Target, a Nudix hydrolase domain-containing protein from Actibacterium: MTDRAAFAAIGALPERIEFEAAIVIARDSSDRILMQLRDDIPKIAAPGMWCLFGGGQEGQETLAQAAQREFWEETGVMLGPDELSPFARIATAARPDGVLYAYQSLRLLTPDAIKLGEGAGFAFLTASQIENLPVVRSSRLVIEHFFSQL

Starting minibinder: MTFEEFIDEFEKELEKFNNPAFSIAFKLIKETAEKLFKMDKESRKKEVDEIDLKEIIDEIEEEAEKQKIPVSKQEKGTILALFMNFLHKLIDSE

Every structure and outcome here is a computed prediction, and none has been confirmed by experiment.

## Mutant 1

Q: The starting binder is the first template, and its G77 only grazes target L37 and W50. What happens to binding in the mutant with G to W at position 77?

A: Predicted binding likely stays put, so the template is unchanged. W77 rests against target L37, W50, L133 and P134, and the contacts do not explain why this brings no gain.

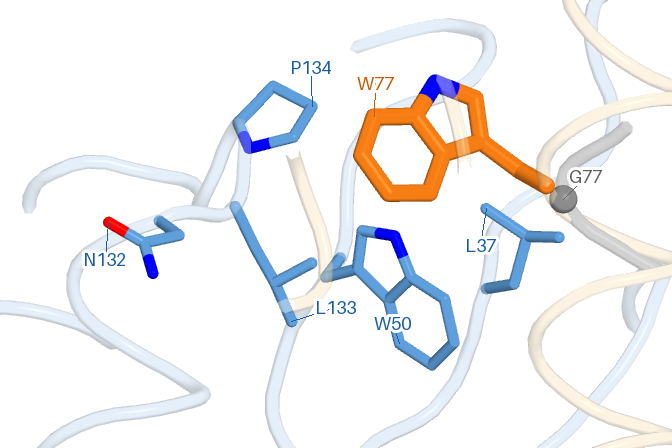
G to W at position 77, with the old residue gray, the new one orange, and target L37, W50, L133 and P134 blue. Each close-up shows one of several predicted models, with close polar atoms joined by dashes; some don't hold up in repeat predictions, and the text doesn't count them.

## Mutant 2

Q: Binder D49 forms a salt bridge with target R32, L53 lies against L125, Q129 and L133, L80 brushes W50 and L133, and N85 hydrogen-bonds to the F122 backbone. What happens to binding when the binder carries D to N at position 49, L to K at 53, L to F at 80 and N to F at 85?

A: Modelled binding probably deteriorates sharply, and the template stands. No reliable bound arrangement emerges. Putting a charge against nonpolar target L125 and L133 is a plausible cause, though any of the edits could contribute.

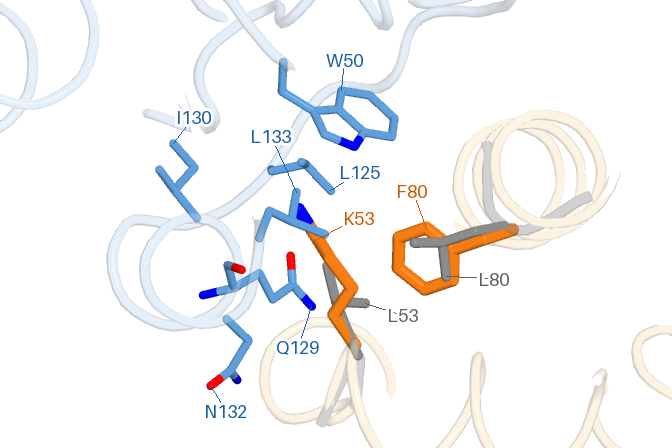
L to K at position 53 and L to F at 80, overlaid on the template's pose near target W50, L125 and L133.

## Mutant 3

Q: Binder Q74 touches target A120 and hydrogen-bonds to the D40 backbone, N85 bonds to the F122 backbone, and K89 skims D112. With Q to H at position 74, N to V at 85 and K to Y at 89, is binding tightened or loosened?

A: Seemingly neither, by prediction, so the edits are dropped. The binder shifts: H74 meets target G119, V85 meets P111 and F122, and Y89 has no lasting partner. New contacts from binder F17 and D49 may offset lost hydrogen bonds, including one from T78 to target A120.

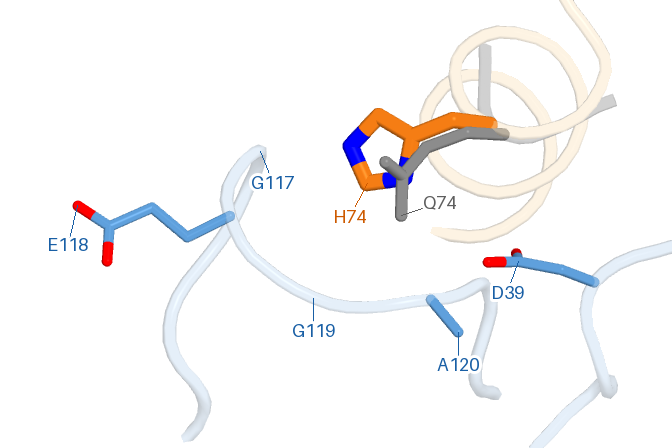
Q to H at position 74 near target G119 and A120, with the old binder overlaid on the new pose.

## Mutant 4

Q: The backbone of binder I51 hydrogen-bonds to target Q129, L53 meets L125, Q129 and L133, K54 touches N132, and Q74 contacts D40 and A120. What happens to binding in the mutant with I to S at position 51, L to W at 53, K to Y at 54 and Q to E at 74?

A: Computed binding likely goes far down, and the template is kept. The binder cannot be placed with confidence. W53 may be too bulky, or E74 may be repelled by target D39 and D40, but these effects cannot be separated.

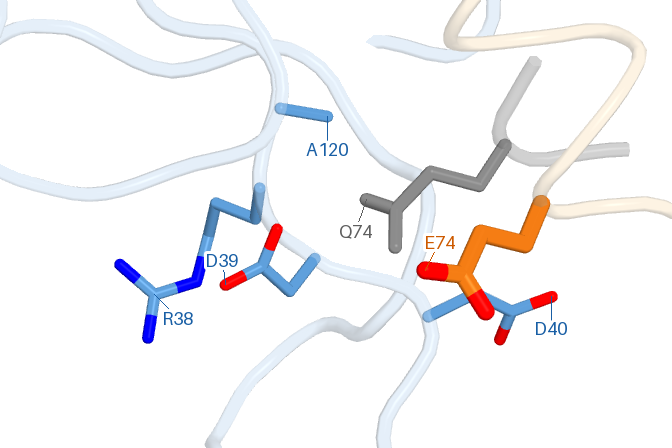
Q to E at position 74, beside target R38, D39, D40 and A120.

## Mutant 5

Q: Binder M84 makes faint contact with target A123, L125 and Q129. What happens to binding when the binder carries M to Q at position 84?

A: Binding is predicted to deteriorate greatly, so M84 stays. Q84 touches target A123 and hydrogen-bonds to Q129 and the F124 backbone. However, binder V48 and I51 lose their bonds to Q129, and D52 loses its bond to target N132. The new amide may compete for Q129, costing more than it gains.

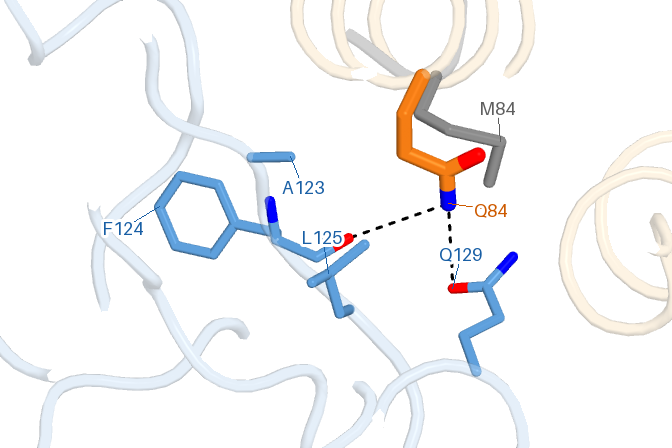
M to Q at position 84, with target A123, F124, L125 and Q129.

## Mutant 6

Q: Binder E34 has no lasting target contact, Q74 meets target D40 and A120, and G77 grazes L37 and W50. With E to K at position 34, Q to L at 74 and G to H at 77, is binding tightened or loosened?

A: Tightened, by the look of the prediction, and this mutant becomes the template. L74 nestles against target L37, D39, P47 and A120, while H77 meets L37, W50 and P134 and hydrogen-bonds to W50. K34 finds no partner, and binder T78 loses its bond to A120. Better coverage of this largely nonpolar patch probably helps, though no single edit can be credited.

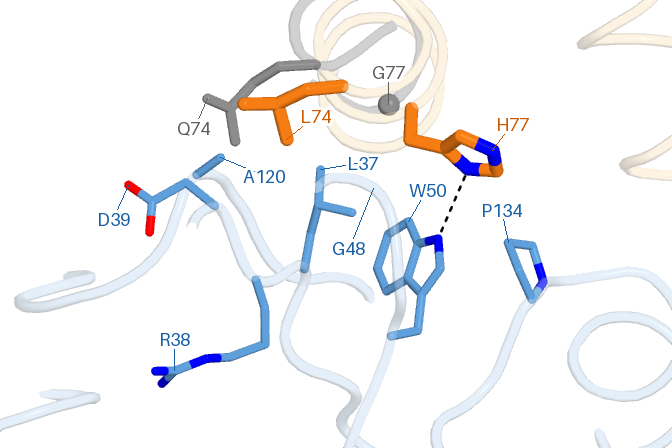
Q to L at position 74 and G to H at 77, with target L37, D39, W50, A120 and P134.

## Mutant 7

Q: Binder K45 hydrogen-bonds to target S30 near the like-charged R32, L53 meets L125, Q129 and L133, K73 touches G48, and L80 brushes W50 and L133. What happens to binding in the mutant with K to R at position 45, L to F at 53, K to G at 73 and L to A at 80?

A: Predicted binding likely drops steeply, and the template stands. R45 keeps both the bond and the unfavorable charge, F53 trades target Q129 for W50, and G73 and A80 lose contact. Binder D49 and I51 lose their backbone bonds to Q129, perhaps because the larger ring displaces that segment.

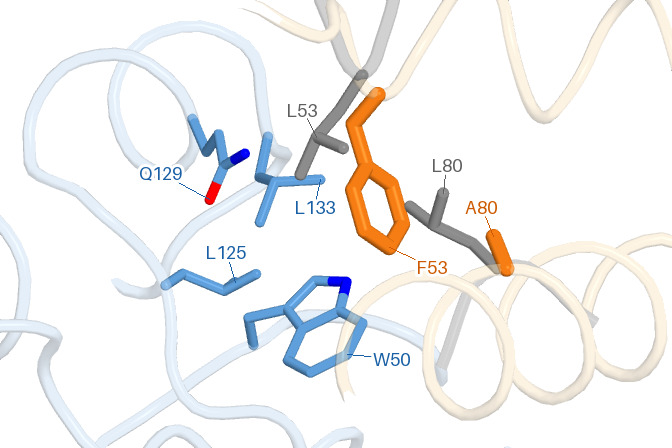
L to F at position 53 and L to A at 80, near target W50, L125, Q129 and L133.

## Mutant 8

Q: Binder D58 makes no consistent contact with the target. What happens to binding when the binder carries D to K at position 58?

A: Modelled binding probably stays level, and the edit is not kept. K58 also lacks a partner, which may explain why reversing the charge matters little. Binder K73 loses contact with target G48 at no apparent cost.

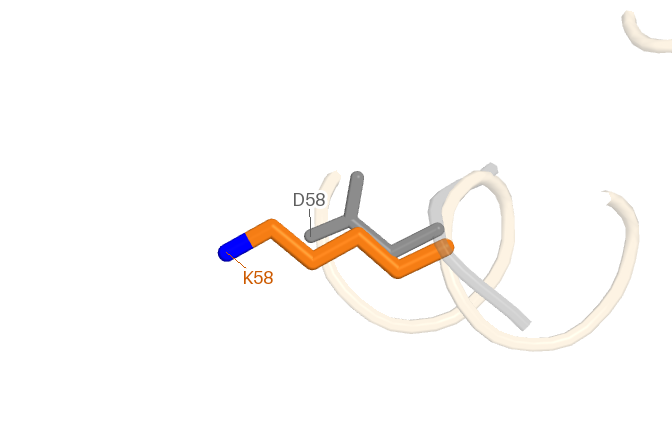
D to K at position 58, with no target residue near enough to draw.

## Mutant 9

Q: Binder H88 leans on target R32 and hydrogen-bonds to the F124 backbone. With H to D at position 88, is binding tightened or loosened?

A: Tightened, as computed, and D88 joins the template. It touches target P111 and forms a salt bridge with R32, while binder D49 loses its own. Position 88 may be the better place from which to offer that arginine a negative charge.

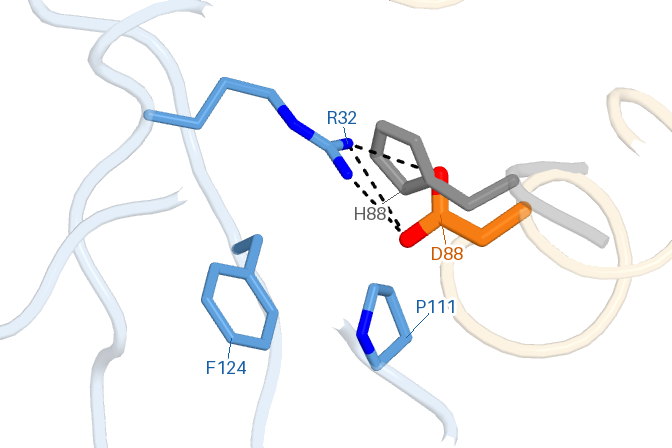
H to D at position 88, with target R32, P111 and F124.

## Mutant 10

Q: Binder K45 bonds to target S30 near R32, D49 contacts T126 and Q129, K73 touches G48, and D92 now has no stable partner. What happens to binding in the mutant with K to Q at position 45, D to N at 49, K to A at 73 and D to L at 92?

A: Predicted binding likely goes up, and all four edits enter the template. Q45 rests on target S30, N49 hydrogen-bonds to S30 and touches R32 and T126, A73 skims P47 and G48, and L92 meets D112. Binder L74 and H77 gain packing, while L53 leaves target L125. Removing a positive charge near R32 may help, but no edit is tested alone.

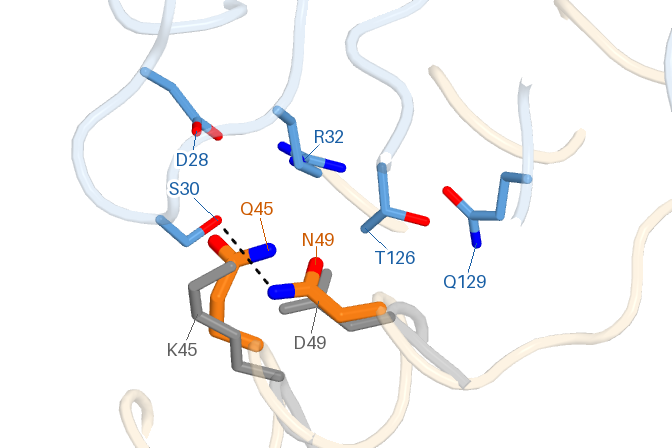
D to N at position 49 and K to Q at 45, near target S30, R32 and T126.

## Mutant 11

Q: Binder L53, in helix 4, sits against target Q129 and L133. What happens to binding when the binder carries L to K at position 53?

A: Binding is expected to deteriorate severely, so L53 remains. No dependable complex is predicted, probably because a charged side chain suits the nonpolar surface at L133 poorly. This edit alone could account for the result of mutant 2.

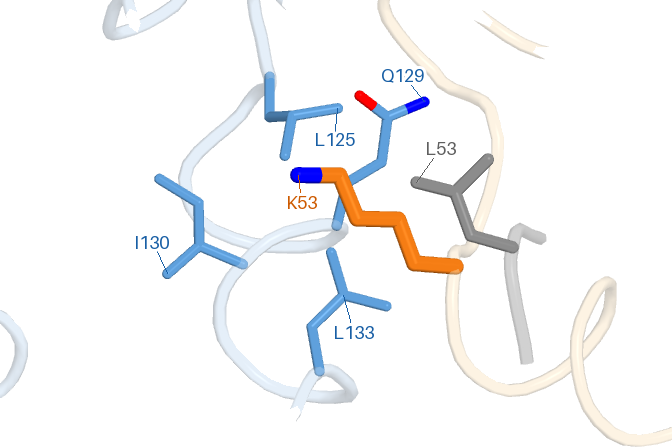
L to K at position 53, overlaid on the template's pose near target L125, Q129 and L133.

## Mutant 12

Q: Binder A73 just reaches target P47 and G48. With A to S at position 73, is binding tightened or loosened?

A: Seemingly neither, as modelled, and A73 is retained. S73 only brushes G48, suggesting that either small side chain fits at this edge of the interface.

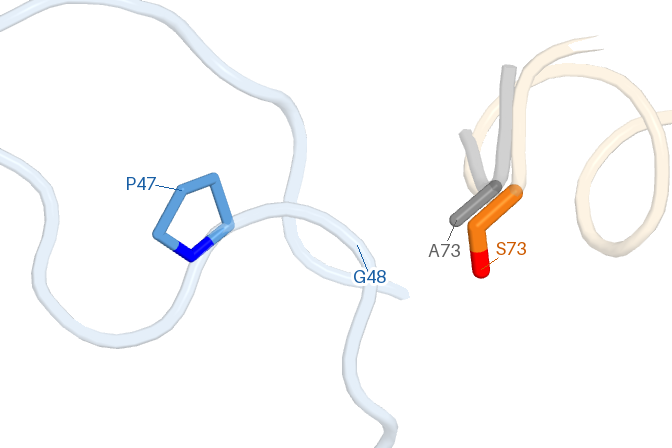
A to S at position 73, beside target P47 and G48.

## Mutant 13

Q: The backbone of binder I51 bonds to target Q129, A81 rests on W50, and D88 pairs with R32 and touches P111. What happens to binding in the mutant with I to F at position 51, A to D at 81 and D to N at 88?

A: Computed binding likely falls a long way, and the template is unchanged. The binder's placement is too uncertain to assign contacts. D81 would press a charge against W50, and N88 cannot form a salt bridge, so either could contribute, as could the bulkier F51.

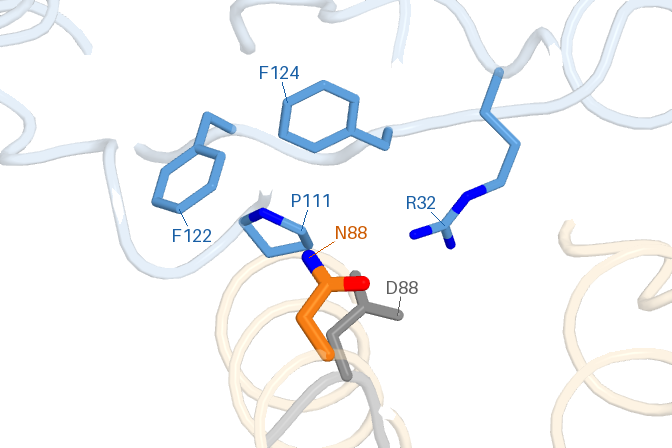
D to N at position 88, overlaid on the template's pose near target R32, P111, F122 and F124.

## Mutant 14

Q: Binder D88 has a salt bridge to target R32 and lies against P111. What happens to binding when the binder carries D to Q at position 88?

A: Predicted binding probably deteriorates greatly, so D88 stays. Q88 still touches P111 and hydrogen-bonds to R32, and binder A81 gains target G121. However, binder Q45 and N49 lose contacts with target S30, and H77 loses packing against W50. A neutral hydrogen bond apparently cannot replace the charge pair.

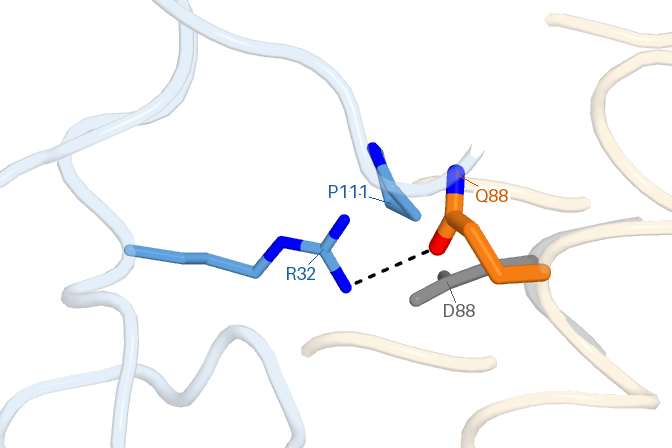
D to Q at position 88, with target R32 and P111.

## Mutant 15

Q: Binder Q45 touches target S30, L53 meets Q129 and L133, and L74 lies among L37, D39, P47 and G48. With Q to T at position 45, L to W at 53 and L to V at 74, is binding tightened or loosened?

A: Much loosened, by the look of the prediction, and the template stands. T45 loses contact, W53 keeps only Q129, and V74 meets target D40 and P47 but no longer L37. Binder N49 also loses target S30 and R32. Poorer fit at both leucine sites is plausible, though the edits' shares are unknown.

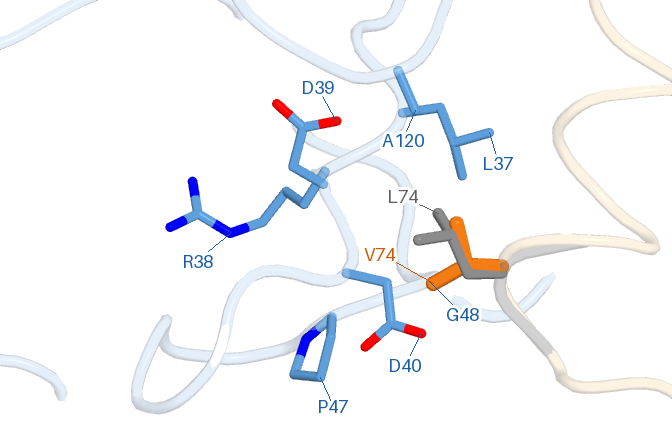
L to V at position 74, with target L37, D39, D40, P47 and G48.

## The resulting design

The best design combines mutants 6, 9 and 10 and is predicted to bind far better than the start, with a confidently modelled interface.

Its sequence: MTFEEFIDEFEKELEKFNNPAFSIAFKLIKETAKKLFKMDKESRQKEVNEIDLKEIIDEIEEEAEKQKIPVSALEKHTILALFMNFLDKLILSE

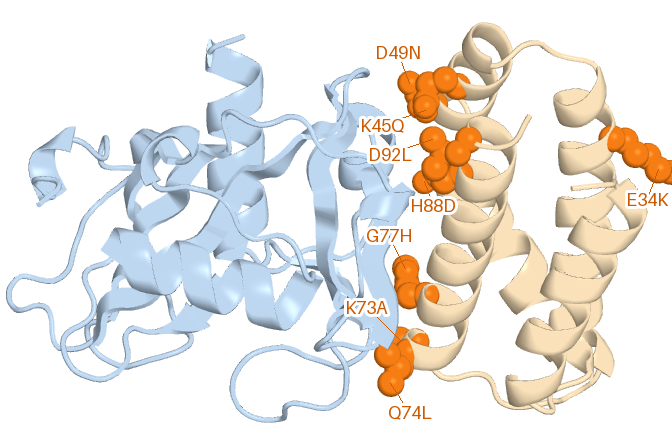
The whole final complex, with the target pale blue, the binder pale orange, and side chains that differ from the start as orange spheres.

The predictions favor a binder whose helix 5 carries much of the interface: L74 against target L37 and P47, H77 packing and hydrogen-bonding at W50, and a small A81 beside that same ring. Further along, they favor nonpolar M84 at target L125 and, most clearly, negatively charged D88 at R32. The binder's N85 amide bonds to the target's F122 backbone, and L92 meets D112, though neither is tested alone.

Elsewhere, they favor binder L53 against target L133, neutral amides at positions 45 and 49 near S30 and R32, and backbone bonds from V48 and I51 to Q129. They disfavor lysine at 53, glutamine at 84 and a neutral amide at 88. Aromatic residues at 53 and aspartate at 81 also look risky, although they appear only alongside other edits.